# A nanobody against a Bacillota SGNH hydrolase-type esterase

The starting design was a 123-residue nanobody that sat with CDR3 and CDR1 against a loop-rich patch of its target, an SGNH hydrolase-type esterase domain-containing protein from Bacillota. Every structure and outcome here was computed, and none was measured.

Target: MIRGGKSMLKGNGKEYGFVHIKPLENSPLAGQDICILGSSVVYGEASGQEAVGEYLAARLSAKLTKEAVSGTTLVDDGSDSYIQRMQHKIDSRKHFSLFICQLSTNDATAGKPLGEISEGRELKDFDTSTVTGAVEYIICYAKQTWGCPVVFFTESRYDSAQYDAMVGRLRELRDKWDIGILDLWDNADFNNITDGERRLYMADDVHPTKAGYRDWWGPEIEKQLLAFI

Starting nanobody: EVQLVESGGGLVKPGGSLRLSCAASGRLSSSFNLAWFRQAPGKEREFVSAINGKGSTNYADSVKGRFTISRDNAKNSLYLQMNSLRAEDTAVYYCAATRIVLKEYYPSQFRYWGQGTLVTVSS

Structure prediction before any mutation:
Amino acid sequence: MIRGGKSMLKGNGKEYGFVHIKPLENSPLAGQDICILGSSVVYGEASGQEAVGEYLAARLSAKLTKEAVSGTTLVDDGSDSYIQRMQHKIDSRKHFSLFICQLSTNDATAGKPLGEISEGRELKDFDTSTVTGAVEYIICYAKQTWGCPVVFFTESRYDSAQYDAMVGRLRELRDKWDIGILDLWDNADFNNITDGERRLYMADDVHPTKAGYRDWWGPEIEKQLLAFI
Amino acid sequence: EVQLVESGGGLVKPGGSLRLSCAASGRLSSSFNLAWFRQAPGKEREFVSAINGKGSTNYADSVKGRFTISRDNAKNSLYLQMNSLRAEDTAVYYCAATRIVLKEYYPSQFRYWGQGTLVTVSS
């Protein structure tokens, strides 16, 4: 009697592995270093650690630096926040052609305050105890440190008014910071999948399986990323 | 969503000058890195010059000192001033744009391209 947890999910079967992803011909990111920062969705907690970053690296022939710890928040409320890890775990001297950040669901689940958009553009101006202040801090720090474009990606749709508000705020920040948004949340056609497809692609409301990353999230994120860069 | 159109190509004698222009539809924010590439008959498209949003420039060794790249973000335009032209400068010249930060400049790294403008340097 042998049962693996998430590895037993149909969407995590060998047929959905990333080993057979065919690289994009003439990828604009071929040979370039990209960085991805996130929590469980970037880590690949429900997919054997094959997630957004690994999909993009394989498809675009890029070199991946991945910083992901499950359960962590954008808000700087501990030693493992996105902000603490980007400052202490990602080499500030390394070159990145692109910085990718998950808009975390953990901030919504934990009820972190949304906060307000700062009038300033310096690190000291942002209230990192709020989602908005933390997002602005992350953008500003990444631009100052690596001098590269910053993109965020959002979740596929599920029932969360708090996450919905966070996505809305992220769109407002695009006007201030000229960031990219790889938006799955407010994409009606993308989210219009059957119940059978949802059971294949998602381990729960938040965490994709390998199939969900490779066959659903990945292609859409890639399309929007390539349109941005 | 960004469309680029080159102009200013033509026939010129060796030693002459031309100024190429590239007009963009859509907004060219300072986040875009802009470049000129060229392609001679039977050859690969090659890098000529680049300029980032802060005005920092790079040039291929073959054009340094003869070509000057510039941009005017208010006019949504990129320029290439070409002086002391040689027969070897004969090519179709393309403007291109990308948001990614680059150490080396290859055509595959650029997503937005113009249709090109022909420059012929001939006696």
């Amino acid at each position: 009697m042998i049962r693996g947890g998430k590895s037993m999910l149909k969407g995590n079967g060998k047929e959905y592995g990333f080993v057979h992803i065919k690289p994009l011909e003439n990828s604009p990111l071929a040979g370039q270093d990209i960085c991805i920062l996130g929590s469980s969705v970037v880590y690949g907690e429900a997919s054997g650690q094959e997630a957004v970053g690994e999909y993009l690296a394989a498809r675009l022939s890029a070199k991946l630096t991945k910083e992901a710890v499950s359960g962590t928040t954008l808000v700087d409320d501990g030693s493992d926040s996105y902000i603490q890890r980007m400052q202490h775990k990602i080499d500030s001297r390394k070159h990145f052609s692109l910085f990718i950040c998950q808009l975390s669901t953990n901030d919504a689940t934990a009820g972190k305050p949304l906060g307000e958009i700062s009038e300033g553009r310096e690190l000291k101006d942002f209230d990192t105890s709020t989602v908005t202040g933390a997002v602005e801090y992350i953008i500003c720090y990444a631009k100052q440190t690596w001098g590269c474009p910053v993109v965020f990606f959002t979740e596929s749709r599920y029932d969360s008014a708090q996450y919905d508000a966070m996505v809305g705020r992220l769109r407002e920040l695009r006007d201030k910071w000229d960031i990219g948004i790889l938006d799955l949340w407010d994409n009606a056609d993308f989210n219009n999948i059957t119940d059978g497809e949802r059971r294949l692609y998602m381990a729960d409301d938040v965490h994709p399986t390998k199939a969900g990353y490779r066959d659903w999230w990945g292609p859409e994120i890639e399309k929007q990323l390539l349109a941005f860069i | 969503e960004v469309q680029l159109v080159e102009s200013g190509g033509g026939l010129v004698k060796p030693g002459g000058s031309l100024r190429l222009s590239c007009a963009a539809s859509g907004r060219l924010s300072s986040s875009f890195n802009l470049a000129w590439f060229r392609q001679a008959p039977g050859k690969e498209r090659e890098f000529v010059s680049a300029i980032n949003g802060k005005g920092s420039t790079n040039y291929a060794d073959s054009v340094k000192g003869r070509f000057t790249i510039s941009r005017d973000n208010a006019k949504n335009s990129l320029y290439l001033q070409m002086n002391s032209l040689r027969a070897e400068d004969t090519a179709v010249y393309y403007c291109a744009a990308t948001r990614i930060v680059l150490k080396e400049y290859y055509p595959s790294q650029f997503r937005y391209w113009g249709q090109g403008t022909l420059v012929t340097v001939s006696s």

Numbering is sequential along each chain, not an antibody scheme, and all replacements are in the binder. CDR3 reached from the target's C-terminal Phe228 and Ile229 to its loops around Pro28 and Ser97. In CDR1, Ser29 and Ser31 hydrogen-bonded to target Asp178.

## Design 1: Ser31Lys + Arg99Ala

This pair ranked far lower than the start. Ser31 had bonded to target Asp178, while Arg99 had formed a salt bridge with it and held target Phe228 and Ile229. The variant could not be placed reliably, and neither replacement can be blamed alone.

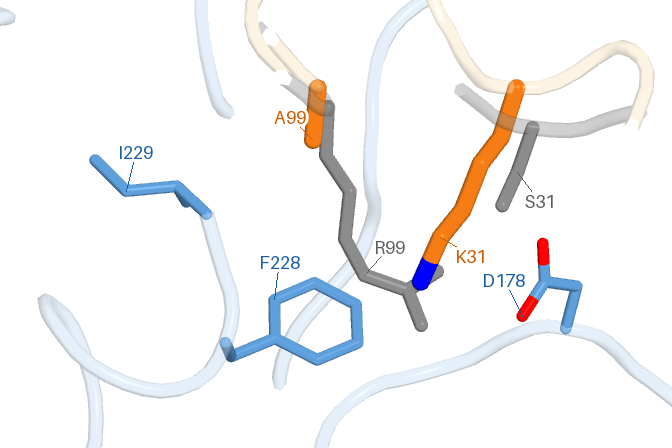
Ser31Lys + Arg99Ala by target Asp178, Phe228 and Ile229, with old side chains gray, new ones orange and target residues blue. These views use one predicted model apiece and draw its polar contacts as dashes; a bond that most other predictions lack is treated as absent in the text.

## Design 2: Arg111Phe

Arg111Phe was predicted to bind far worse than the start. Arginine had rested against target Ile229, and with phenylalanine no dependable binding arrangement emerged. A rigid ring may fit poorly where a flexible chain had lain.

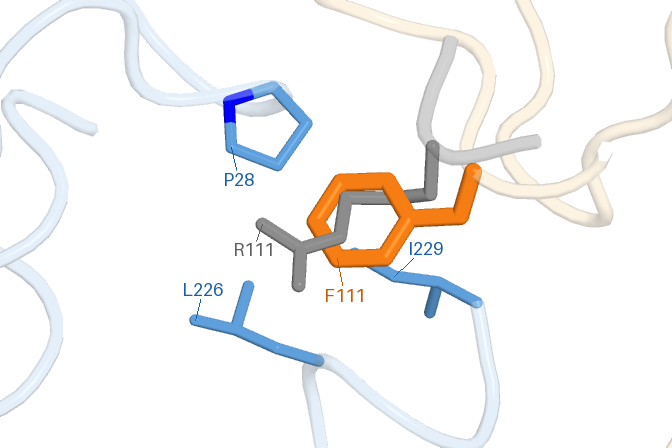
Arg111Phe beside target Pro28, Leu226 and Ile229.

## Design 3: Ser29Thr

Predicted binding was essentially unchanged by Ser29Thr, so the start remained the current lead. Threonine retained a hydroxyl and the hydrogen bond to target Asp178, although binder Arg111 lost its packing against target Ile229.

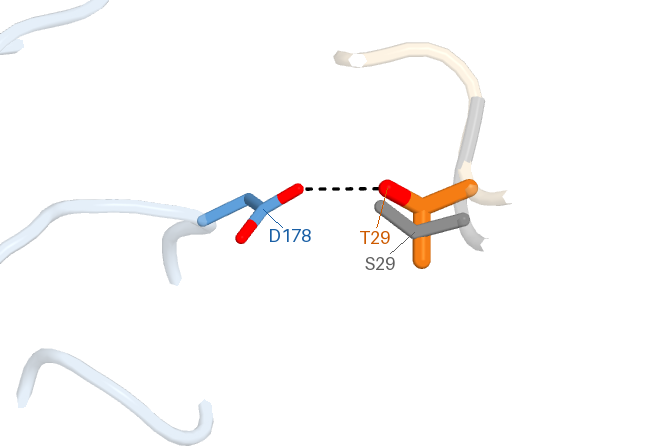
Ser29Thr beside target Asp178.

## Design 4: Thr98Val

Thr98Val scored above the start and became the current lead. A hydrogen bond to the backbone of target Ile229 gave way to packing against that residue, which may prefer a nonpolar neighbour. Binder Val101 gained a backbone-to-backbone bond with target Ser97, and binder Leu102 and Arg111 picked up target Gln32 and Leu226, respectively. Binder Arg99 lost its salt bridge, which was apparently dispensable.

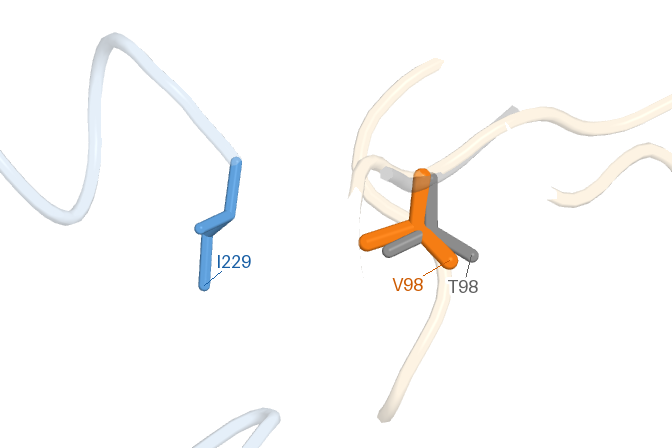
Thr98Val next to target Ile229.

## Design 5: Gln109Arg

Gln109Arg ranked about level with the current lead and was not kept. Glutamine had only grazed target Pro28 and Gln32, whereas arginine lay against both and bonded to the backbone of target Pro28 and Ala30. Other CDR3 contacts formed too, while binder Leu102 lost its packing on target Gln32. The added contacts brought no net benefit.

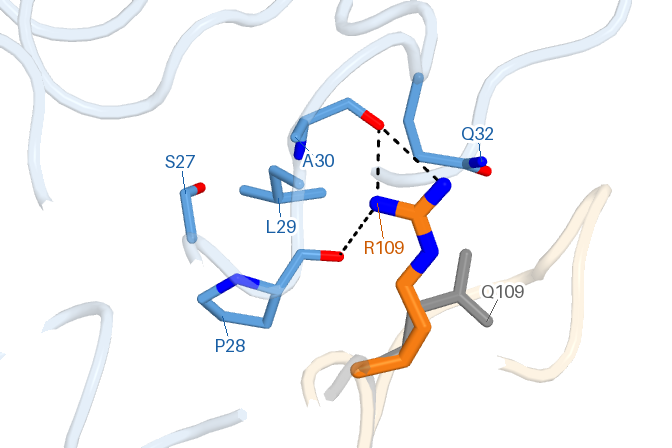
Gln109Arg with target Pro28, Ala30 and Gln32.

## Design 6: Ser31His

Ser31His was predicted to weaken binding. Histidine gave up serine's hydrogen bond to target Asp178 for one to target Lys143, and leaned on that lysine and target Pro149. The small hydroxyl's bond to the carboxylate was probably worth more.

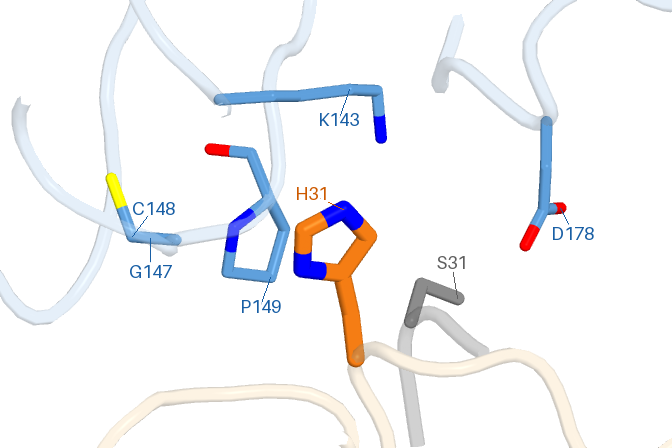
Ser31His among target Lys143, Pro149 and Asp178.

## Design 7: Arg111Val

Arg111Val scored below the current lead. There, arginine lay across target Pro28, Leu226 and Ile229 and hydrogen-bonded to the Leu226 backbone. Valine kept Pro28 and Ile229 but lost Leu226, suggesting that reach and a polar tip mattered.

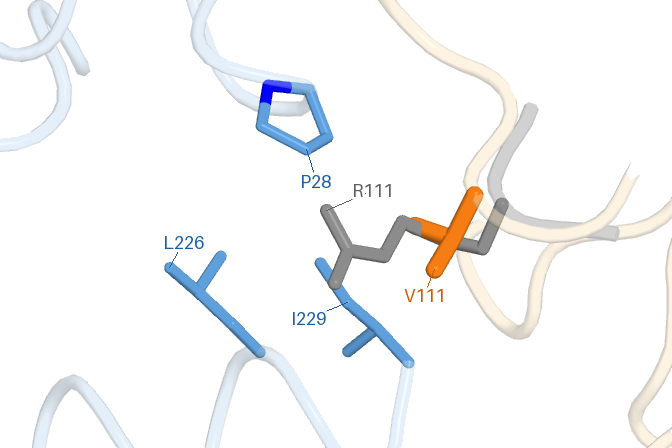
Arg111Val with target Pro28, Leu226 and Ile229.

## Design 8: Lys54Arg + Gln109Asn

Predicted binding was improved by this pair, and both replacements joined Val98 in the current lead. Asn109 hydrogen-bonded to the backbone of target Pro28, which the longer glutamine had only brushed. In CDR2, Lys54 had skimmed target Gly147, and Arg54 found no lasting partner. The new bond is a plausible cause, but neither replacement was tested alone.

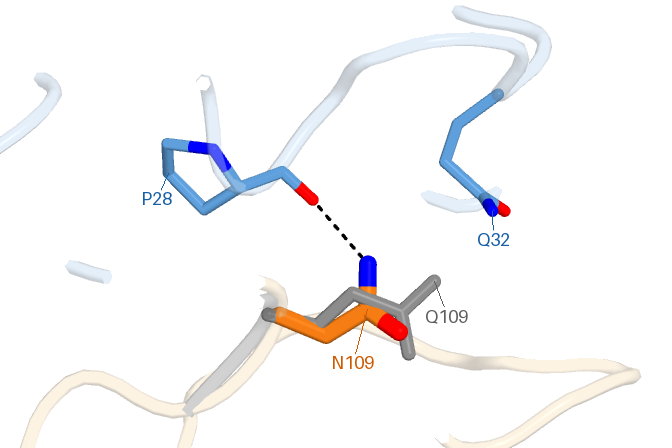
Gln109Asn near target Pro28 and Gln32.

## Design 9: Val101Ala

Val101Ala was predicted to bind better and was carried forward. Valine had packed against target His95 and Cys148, its backbone bonded to target Ser97. Alanine kept the Ser97 bonds and Cys148 contact, settled against Ser97 and added a bond from its backbone to His95. Binder Ser31 also gained a backbone bond to target Asp178. The smaller side chain probably let the main chain sit closer.

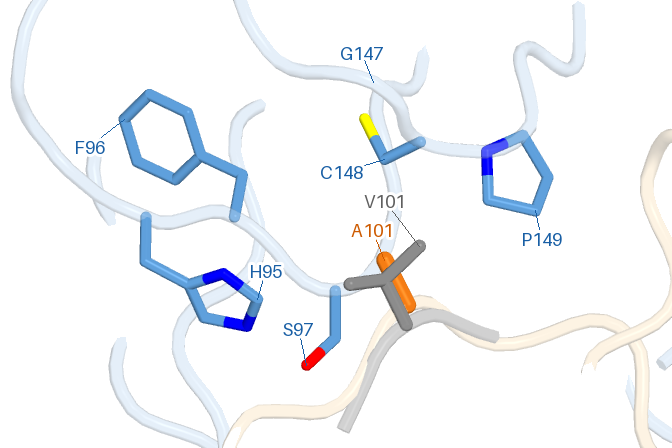
Val101Ala among target His95, Ser97 and Cys148.

## Design 10: Arg99Leu + Lys103Leu

The double replacement scored far below the current lead. Arg99 had gripped target Phe228 and Ile229 through packing and hydrogen bonds, and Lys103 had rested on target His95. No trustworthy complex was obtained with the leucines. Losing arginine's polar tip may have hurt, but the two effects cannot be separated.

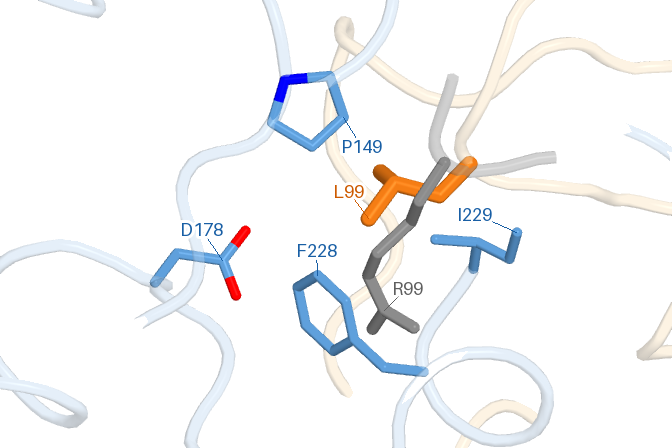
Arg99Leu with target Asp178, Phe228 and Ile229.

## Design 11: Ala101Glu + Asn109His

Predicted binding was sharply reduced by this pair. The nanobody shifted, and the backbone of Glu101 bonded to target Gln32 instead of His95 and Ser97. His109 bonded to the target backbone at Asn26 instead of Pro28. Binder Arg99 regained its salt bridge, but CDR1 lost its bonds to target Asp178. Glutamate may have been too large or too charged for alanine's place, though histidine could have contributed.

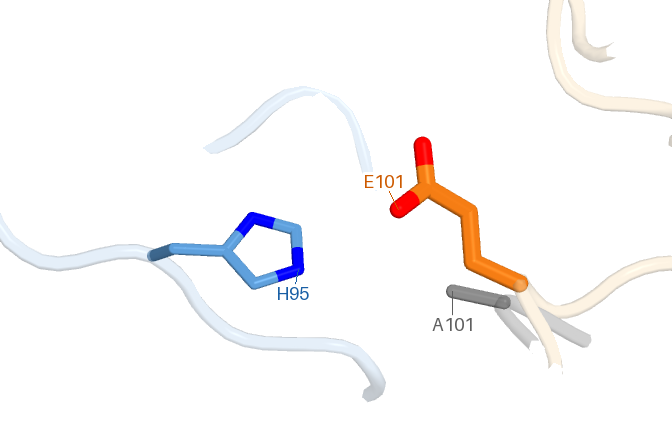
Ala101Glu near target His95, with the old binder laid onto the new pose.

## Design 12: Ser30Gly + Ala101Gly

The two glycines ranked far lower than the current lead. Ser30 had scarcely reached target Asp178, whereas Ala101 had nestled against target Ser97 and Cys148. The variant's placement was uncertain, so the missing methyl group and looser loops are only possible explanations.

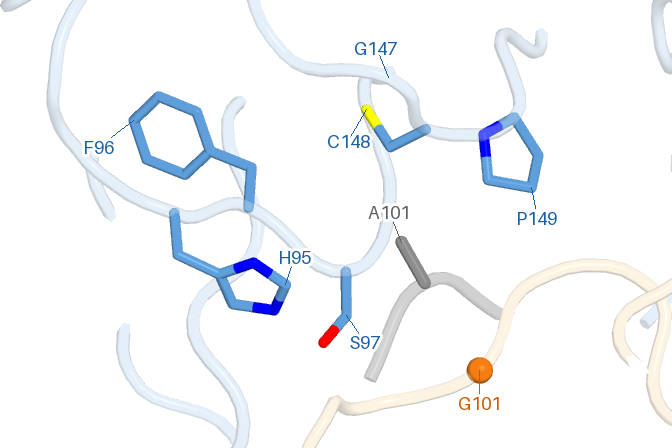
Ala101Gly by target His95, Ser97 and Cys148, with the variant laid onto the earlier design's pose.

## Design 13: Ser108Phe

Ser108Phe left predicted binding about the same and was not adopted. Both side chains made only glancing contact with the target loop from Asn26 to Pro28, so this position appeared peripheral.

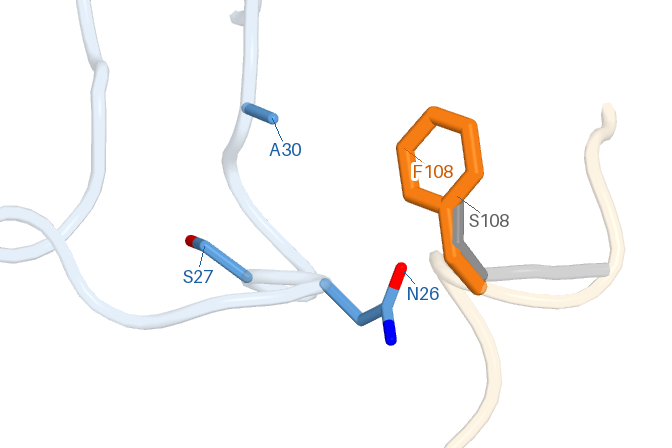
Ser108Phe near target Asn26, Ser27 and Ala30.

## Design 14: Leu102Thr

Leu102Thr was predicted to bind worse. Leucine had lightly touched target Gln32 and His95. Threonine hydrogen-bonded to Gln32, as did the backbone of binder Lys103, and binder Ser108 packed against target Asn26. These gains do not explain the decline.

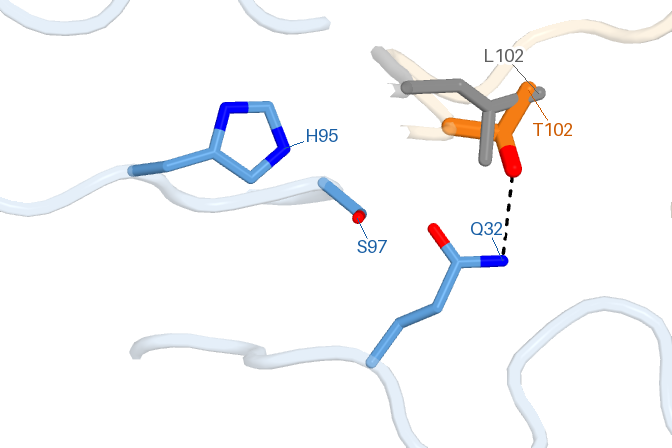
Leu102Thr with target Gln32, His95 and Ser97.

## Design 15: Ile100Pro

Ile100Pro was predicted to weaken binding greatly. Like isoleucine, proline met target Leu29, Ser97 and Ile229, and only the backbone bond from binder Ser31 to target Asp178 disappeared. That seems too little for such a drop; proline's ring may have strained CDR3.

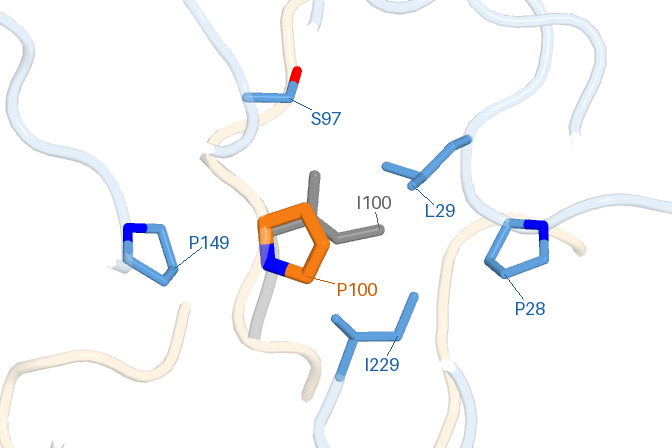
Ile100Pro among target Leu29, Ser97 and Ile229.

## Design 16: Arg54Asp

Arg54Asp scored far below the current lead, in which Arg54 now hydrogen-bonded to the backbone of target Lys143. Aspartate, shorter and unable to donate such a bond, made no stable contact. The nanobody moved and CDR1 lost its bonds to target Asp178, although binder Arg99 recovered its salt bridge. The charge reversal may have disfavored the earlier arrangement.

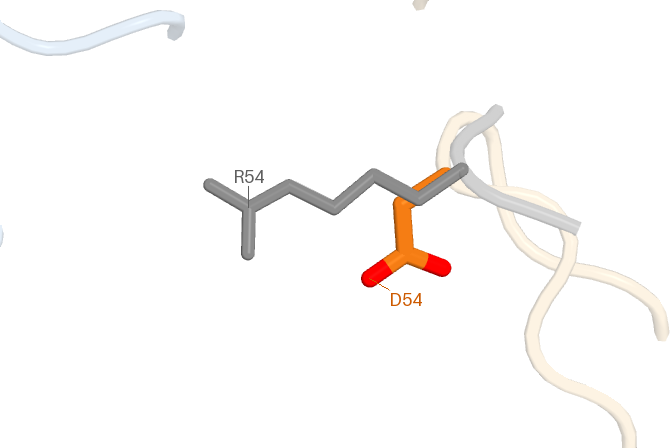
Arg54Asp, with the old binder laid onto the new pose and no target residue close enough to draw.

## Design 17: Lys103His + Arg111Tyr

This combination was predicted to bind much worse. His103 left target His95 and hovered near target Ala30 to Gln32. Tyr111 lay against target Ala227, without arginine's hold on target Pro28, Leu226 and Ile229. The result echoed Arg111Phe, but either replacement could have been responsible.

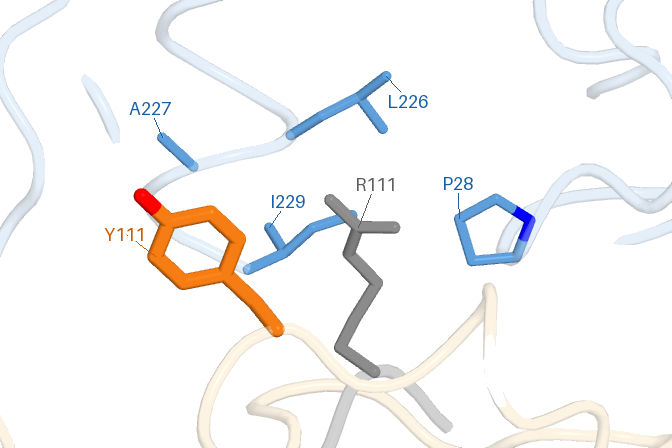
Arg111Tyr with target Pro28, Leu226, Ala227 and Ile229.

## The final design and what the target wants

The best overall was design 9, which carried Lys54Arg + Thr98Val + Val101Ala + Gln109Asn. It ranked far higher than the start, and its interface was predicted with confidence.

Final nanobody: EVQLVESGGGLVKPGGSLRLSCAASGRLSSSFNLAWFRQAPGKEREFVSAINGRGSTNYADSVKGRFTISRDNAKNSLYLQMNSLRAEDTAVYYCAAVRIALKEYYPSNFRYWGQGTLVTVSS

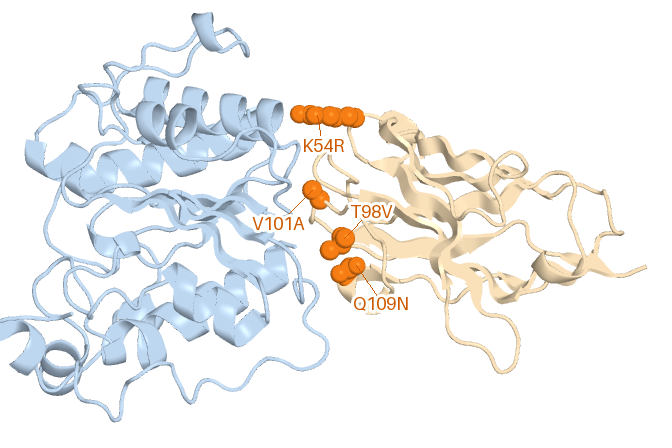
The final complex, with the target pale blue, the binder pale orange and side chains that differ from the start as orange spheres.

The predictions favor an interface carried by CDR3: nonpolar Val98 and Ile100 near target Ile229, and a small alanine at 101 whose backbone bonds to target His95 and Ser97. They favor arginines at 99 and 111, which both pack against the target's C-terminal stretch and bond to its backbone. In CDR1, small hydroxyl side chains at 29 and 31 suit target Asp178. Arg54 and Asn109, favored as a pair, add bonds to the target backbone, while Lys103, never varied alone, rests on target His95.

The predictions argue against histidine at binder position 31, aspartate at 54, proline at 100, threonine at 102, and valine or phenylalanine at 111. Removing Arg99 or putting glutamate or glycine at 101 also looks risky, though these were seen only in pairs. Extra contacts with target Gln32 were no guarantee of better predicted binding.